Shaping a minibinder for anhydro-N-acetylmuramic acid kinase

We begin with a helical minibinder of 92 residues, lying across strands and loops of its target, anhydro-N-acetylmuramic acid kinase from Eubacteriales.

Target sequence: MQHHGTQPITTSRLLLRQFTLSDAKPMFSGWAGNPKVTRYVTWNCHRSVQETKGLLEQWIKAYQDPSFYEWAIVETASGRLIGSIGAAVQGDSSACEIGYCIAPRFWNQGFATEACRAVIAYLFGCGMQSIDALHDIRNPSSGRVMQKCGMLYRGDRSAYLPAKQETVSCHYYEILKEGDPHR

Starting binder: MSIEEFLGLDEDSEEFRKYMESMVQKAEFGMSGNAMRRRFGPISEEQIEKLLKLLARVTDEDYRAFIKGLIINVGEISEEEADRRYREVVER

A model of the two together, with the target as the first chain:
């Protein structure tokens, strides 16, 4: 496994790129400050664009770490920022968890699936062995995205969310690298 | 920082405060239960007991929520069981 960081990825309709500070305003208005998007995520809705700028400042510094994976999702036809997708990698593990947000006006157009497939392929190409994702059971559309990406349901998990101070039930999905001897 | 290293910190120390602030002010505070388990686990019953005792000594609400997340997510016990065991620690 050799990490290559948040490299640009192009799909048929999307450019996945590193965030810049100019993304703060459209990110805040599109999803980070939008309760419709944050209802079922593990983190709290941002209260101001300054909070979003602060997060982006941290991410921009983090891009120097080749194990840091956080992409802005851009629709290439319009140049519009439509969401984010990232992967959480811990230690020297060859396993990670992916997560994404899409701004509501771009929902139900296959963008989440397109971005997830591209990131999964990229991470497997870097030598990742397993990729998982969890979603709150109250948000079934996330499950459909995971299924369309070829991820397999592996049961439910309960999780305490410190940021929200609540326990939620999640569906757990996993995809293993093709040809993994553990499949 | 490993759980064993964390549990060795004096909760009144500047090092403890700086570590906890980094956990509650960054994206780490929004970490999923699975991500917490990967980063901090596995933990033993002895470490769970130490975390429960630490929780009894810490007053900051966000610090307490993060420590509770370690107990529940990484210790793999239900919130109800964690709350019950916490009350037993406080009542001793």
């Amino acid at each position: 496994m050799q990490h290559h960081g948040t490299q640009p990825i192009t799909t048929s309709r999307l450019l996945l790129r590193q965030f810049t500070l100019s993304d703060a305003k459209p990110m805040f208005s599109g999803w980070a400050g939008n309760p419709k998007v944050t209802r079922y995520v593990t983190w709290n809705c941002h209260r101001s664009v300054q909070e979003t700028k602060g997060l982006l400042e941290q991410w921009i510094k983090a891009y120097q770490d080749p194990s840091f994976y956080e992409w802005a999702i851009v629709e290439t036809a319009s140049g519009r920022l439509i969401g984010s997708i990232g992967a959480a990698v811990q230690g020297d593990s060859s396993a990670c968890e992916i997560g994404y947000c899409i701004a509501p006006r771009f929902w139900n157009q296959g963008f989440a699936t397109e971005a997830c497939r591209a990131v999964i392929a990229y991470l497997f190409g870097c030598g990742m062995q397993s990729i998982d994702a969890l979603h709150d059971i109250r948000n079934p559309s996330s499950g459909r995205v995971m299924q369309k990406c070829g991820m397999l349901y592996r049961g439910d998990r309960s999780a305490y969310l410190p940021a929200k101070q609540e326990t939620v039930s999640c569906h757990y999905y996993e995809i293993l690298k093709e040809g993994d001897p553990h499949r | 920082m490993s759980i064993e290293e964390f549990l060795g910190l004096d909760e009144d120390s500047e090092e403890f405060r700086k570590y906890m602030e980094s956990m509650v002010q960054k994206a780490e505070f929004g970490m999923s239960g699975n991500a917490m388990r990967r980063r901090f686990g596995p933990i033993s019953e002895e470490q769970i007991e130490k975390l429960l005792k630490l929780l009894a000594r810490v007053t900051d609400e966000d610090y307490r929520a993060f420590i509770k997340g370690l107990i529940i997510n990484v210790g793999e016990i239900s919130e109800e069981e964690a709350d019950r065991r916490y009350r037993e620690v406080v009542e001793r």

The binder's Gly30 and Ser32 hydrogen-bond to the target's Thr42 and Glu97, while its Arg38 pairs with target Asp132. Its fifth and sixth helices gather around the target's Tyr160, Pro162 and Thr167. All structures and outcomes here are computed predictions, so real binding may differ.

In the first round, binder Phe29, in the second helix, rests against the target's Pro162 and Ala163. Does Phe29Gln enhance affinity, reduce it or leave it alone? It enhances predicted affinity and gives us the current lead. The glutamine meets target Leu55 and hydrogen-bonds to Gln58, while binder Ala27 settles against Pro162. The gain probably comes from adding a polar partner while keeping the proline covered.

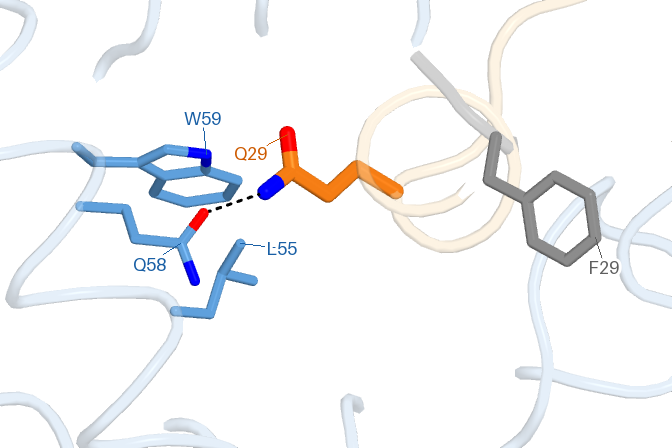
Phe29Gln, with the old side chain gray, the new one orange, and target Leu55, Gln58 and Trp59 blue. The close-ups each come from a single predicted structure, whose polar contacts are dashed; the discussion ignores those that don't recur across predictions.

Binder Ala27 now touches Pro162, and binder Arg39 leans on target Gln90. Is binding better with Ala27Thr and Arg39Leu? No, it is predicted to be about the same, and neither is kept. Threonine preserves the proline contact and leucine finds no lasting partner, suggesting that Arg39 contributes little.

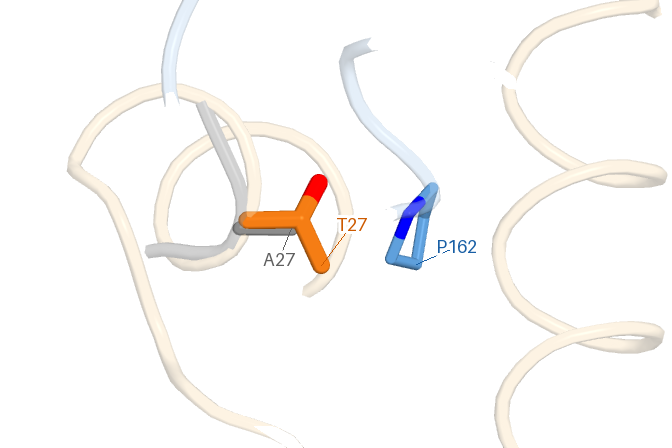
Ala27Thr beside target Pro162.

In the binder's fifth helix, Ala65 meets target Pro162 and Gln165, and Lys68 lies against Tyr160. How would you classify Ala65Tyr with Lys68Glu? As strongly affinity-reducing, in the prediction. The binder can no longer be placed reliably. Crowding by tyrosine or the charge reversal could be responsible, but we cannot separate them.

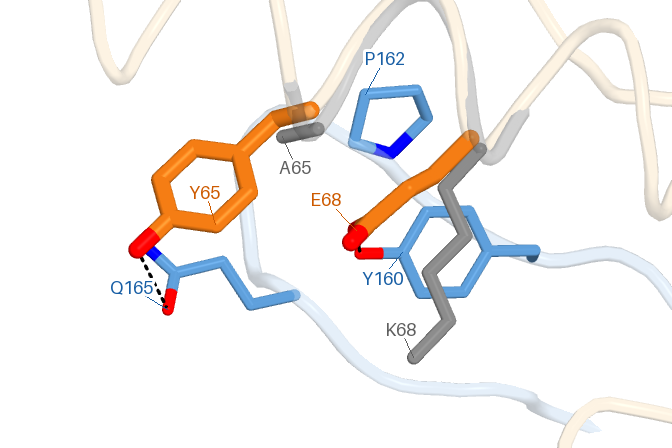
Ala65Tyr and Lys68Glu with target Tyr160, Pro162 and Gln165.

Take Ala65 again, along with binder Gly69, which grazes Tyr160 and Pro162. Are Ala65Asn and Gly69Ala together helpful, harmful or neutral? Neutral for predicted affinity, so the current lead stands. Asparagine keeps the old partners, and the new methyl group at 69 reaches both target rings. Modest additions seem to fit here without much benefit.

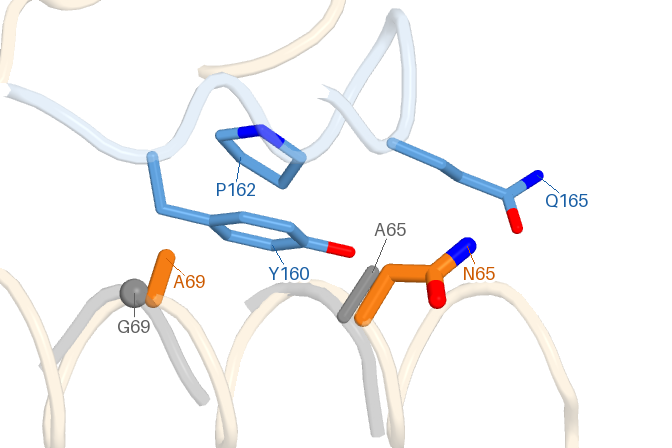
Ala65Asn and Gly69Ala with target Tyr160, Pro162 and Gln165.

Binder Gln25 lies against target Gln58 and hydrogen-bonds to it. Does Gln25Lys improve binding? No, the prediction hardly moves, and glutamine stays. Lysine only brushes Gln58, so this particular hydrogen bond appears dispensable.

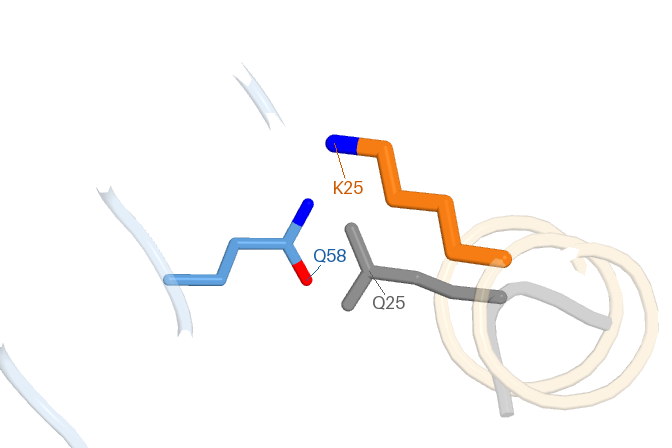
Gln25Lys beside target Gln58.

Glu79, in the binder's sixth helix, touches target Tyr160 and hydrogen-bonds to Thr167. Is the Glu79Met variant stronger, weaker or unchanged? Its computed binding is much weaker. Methionine loses the tyrosine and scarcely reaches Thr167, although binder Ala35 gains a backbone hydrogen bond to Gln90. A greasy side chain is probably a poor substitute for a carboxylate that accepts a hydrogen bond.

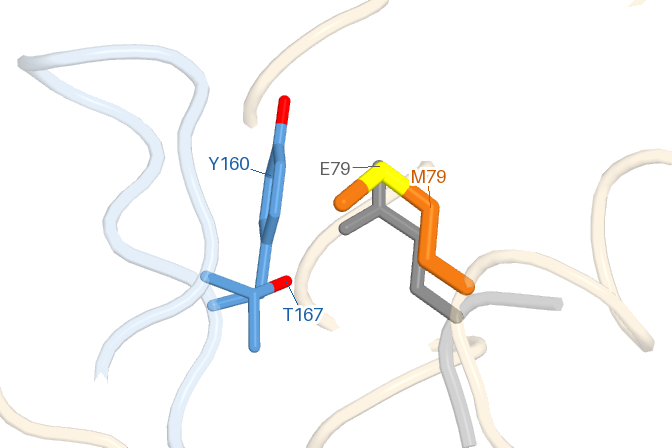
Glu79Met with target Tyr160 and Thr167.

The binder's loop residue Gly30 bonds through its backbone to Thr42, and its Asn34 contacts target Leu134. Where would you place Gly30Leu with Asn34Lys? Among the large losses of predicted affinity, with no dependable bound arrangement. The loop may need glycine's backbone freedom, or lysine may be too long for its site; either mutation could be the cause.

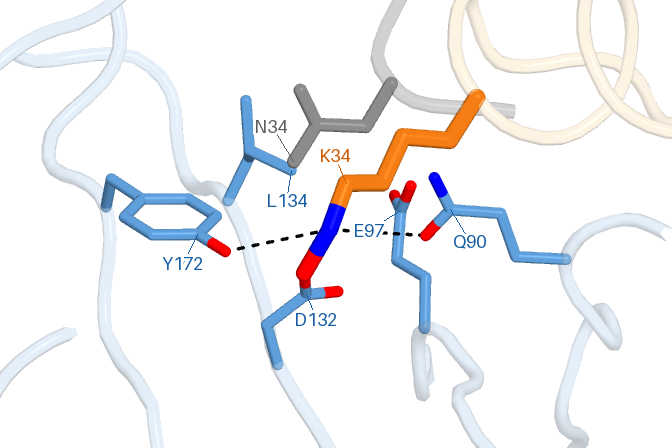
Asn34Lys among target Gln90, Glu97, Asp132, Leu134 and Tyr172.

This round returns to binder Arg39, by Gln90, and Glu79, by Tyr160 and Thr167. Do Arg39Gly and Glu79Ala make binding better? No, it is predicted to be worse. Both small residues keep only faint contact. The missing Thr167 hydrogen bond is the likelier cause, since methionine also lost it, though glycine could loosen the third helix too.

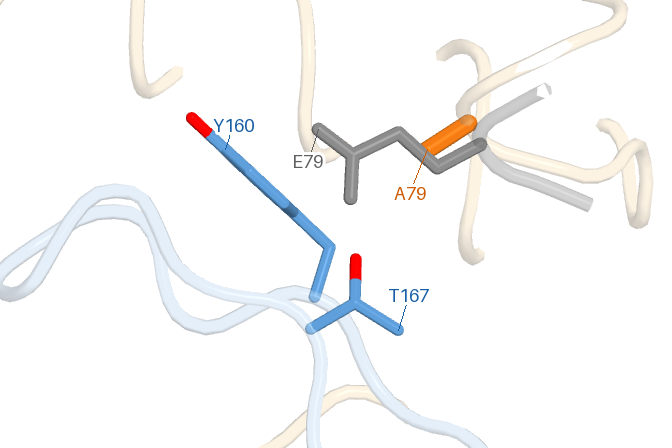
Glu79Ala with target Tyr160 and Thr167.

Binder Phe6 has no consistent target contact, and binder Phe66 just skims Pro162. How should we class Phe6Leu with Phe66Ile? As enhancing predicted affinity, and both join the current lead. Isoleucine sits against Pro162, while Leu6 still lacks a target partner. The branched side chain may fit the proline better, but an effect of Leu6 on the fold cannot be excluded.

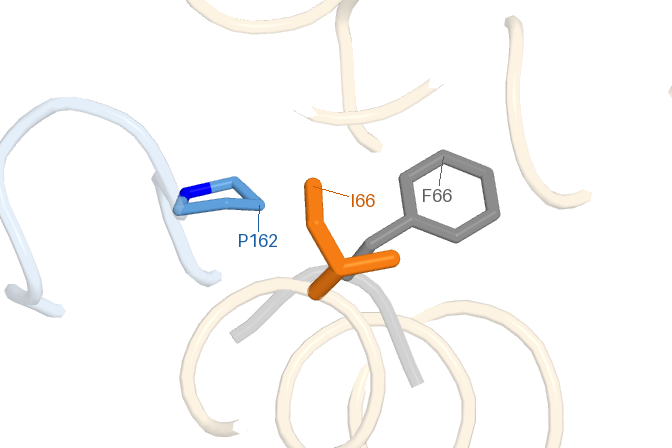
Phe66Ile beside target Pro162.

In this lead, binder Arg39 only grazes Gln90. Is Arg39Lys a gain, a loss or neither? Neither, for modelled affinity, so arginine remains. Lysine offers the same charge and the same marginal contact, which probably explains the indifference.

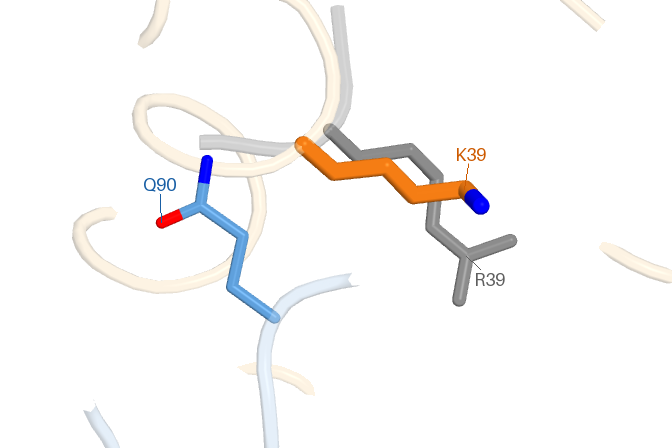
Arg39Lys beside target Gln90.

Next door, binder Arg38 forms a salt bridge with target Asp132. Does the binder hold more tightly with Arg38Val? No, its predicted hold is far weaker. Valine touches Gln90 but is short and uncharged, and that contact apparently cannot replace the ion pair. Neighbouring arginines can matter very differently.

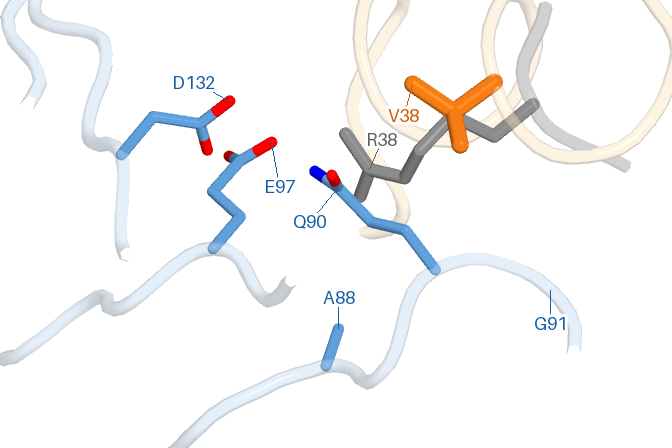
Arg38Val with target Ala88, Gln90, Glu97 and Asp132.

On the same helix, binder Ala35 scarcely reaches target Glu97. Would you call Ala35Gln enhancing, reducing or neutral? Enhancing, by predicted affinity, and it enters the current lead. Glutamine lies against target Ala88 and hydrogen-bonds to Glu97. Its length and amide tip seem to engage strands that alanine left largely out of reach.

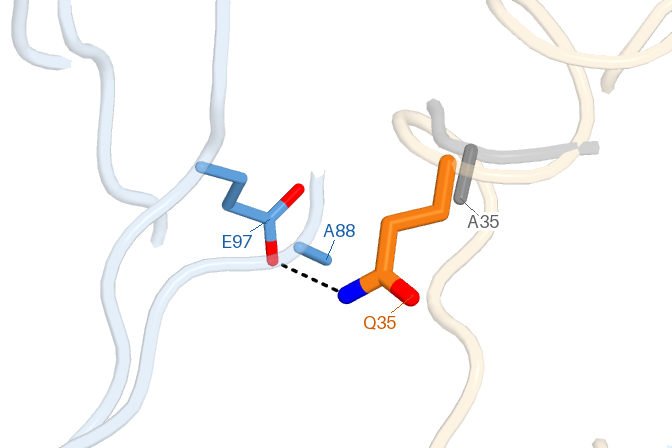
Ala35Gln with target Ala88 and Glu97.

Binder Ile66 rests on Pro162, with Gly69 lightly touching that proline and Tyr160. Which category fits Ile66Trp with Gly69Trp? Sharply reduced affinity is predicted, and the binder's position becomes uncertain. Two indole rings may be too much for this helix face, though we have no reliable contacts to check.

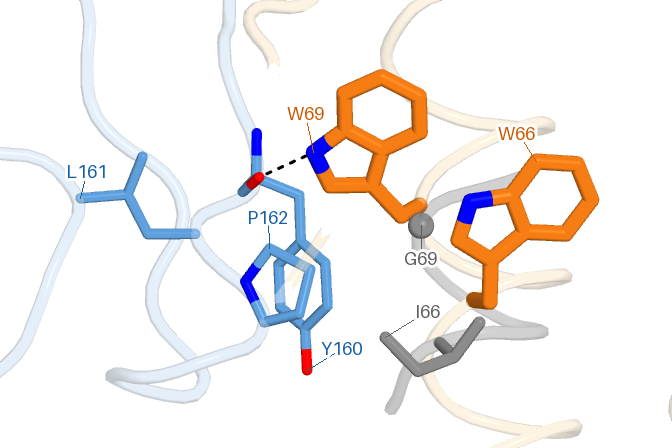
Ile66Trp and Gly69Trp with target Tyr160, Leu161 and Pro162.

Binder Ala27 also contacts Pro162. Is binding better with Ala27Val? No, it is expected to be much the same, and alanine stays. Valine reaches both Pro162 and target Ala163, but Ile66 loses its proline contact, so gain and loss may cancel.

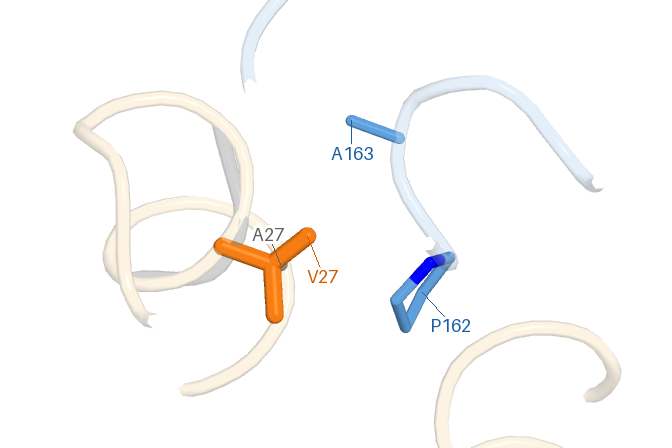
Ala27Val with target Pro162 and Ala163.

Now consider binder Gly69 alone, still skimming Tyr160 and Pro162. How would you classify Gly69Phe? As greatly reducing predicted affinity. The ring meets both residues, and binder Gln35 and Asn73 pick up contacts. Yet Gly30 loses its bond to Thr42, and Asn34 loses Glu97 and Leu134. Bulk here seems to pry another part of the interface loose.

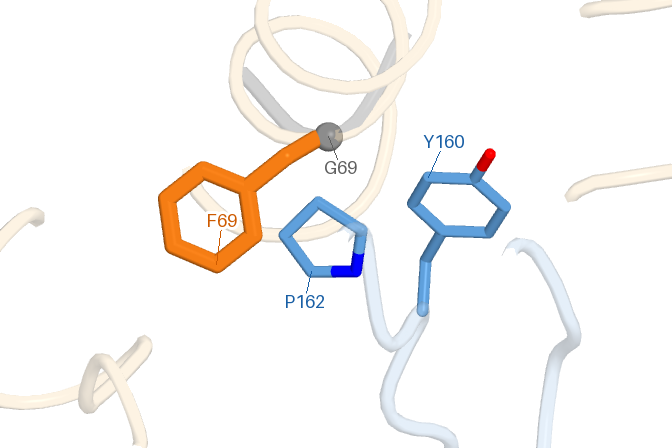
Gly69Phe with target Tyr160 and Pro162.

At that same lightly touching glycine, does Gly69Tyr raise affinity, lower it or preserve it? It lowers computed affinity steeply. Tyrosine contacts both target rings, but the binder shifts, breaking the hydrogen bonds from Gly30 to Thr42 and from Asn34 to Glu97 and Asp132. Since alanine was tolerated, size is the likely problem.

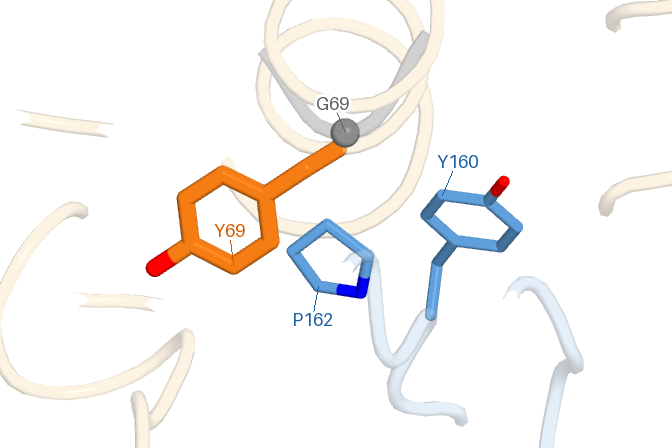
Gly69Tyr with target Tyr160 and Pro162.

In the current lead, binder Arg39 lies against Gln90 again. Does Arg39Thr improve binding? No, predicted binding is about level, and the mutation is dropped. Threonine only brushes Gln90, Arg38 moves into contact with it, and Gln35 loses its bond to Glu97. These changes may offset each other, or that bond may be only part of what Gln35 offers.

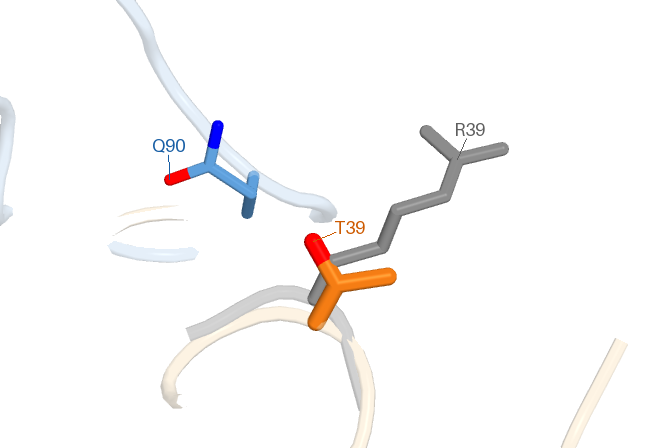
Arg39Thr beside target Gln90.

The best design overall carries Phe6Leu, Phe29Gln, Ala35Gln and Phe66Ile. It is predicted to bind far better than the starting design, with a confidently modelled interface.

Final binder: MSIEELLGLDEDSEEFRKYMESMVQKAEQGMSGNQMRRRFGPISEEQIEKLLKLLARVTDEDYRAIIKGLIINVGEISEEEADRRYREVVER

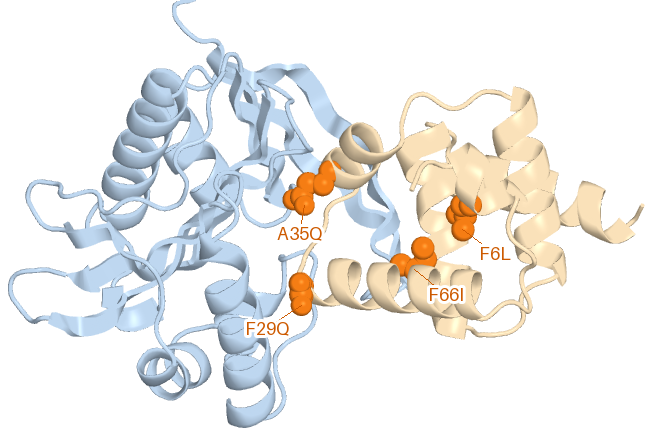
The final complex, with the target pale blue, the binder pale orange and the mutated side chains as orange spheres.

So what does this target want? Along its strands, the predictions favor polar binder side chains: Arg38 paired with Asp132, Ser32, Asn34 and Gln35 bonded to Glu97, and Glu79 bonded to Thr167. They also favor Gln29 reaching the target's Leu55 and Gln58, with Gly30 bonded to Thr42.

Around target Pro162, they favor compact nonpolar residues, namely binder Ala27, Ala65 and Ile66, while Lys68, Ile72 and Asn73 hold target Tyr160. Binder position 39 is forgiving, but position 69 should stay as small as glycine or alanine. The predictions argue against putting an aromatic ring there, replacing Arg38 or Glu79 with nonpolar residues, or gaining local contact at the cost of the hydrogen bonds made by Gly30 and Asn34.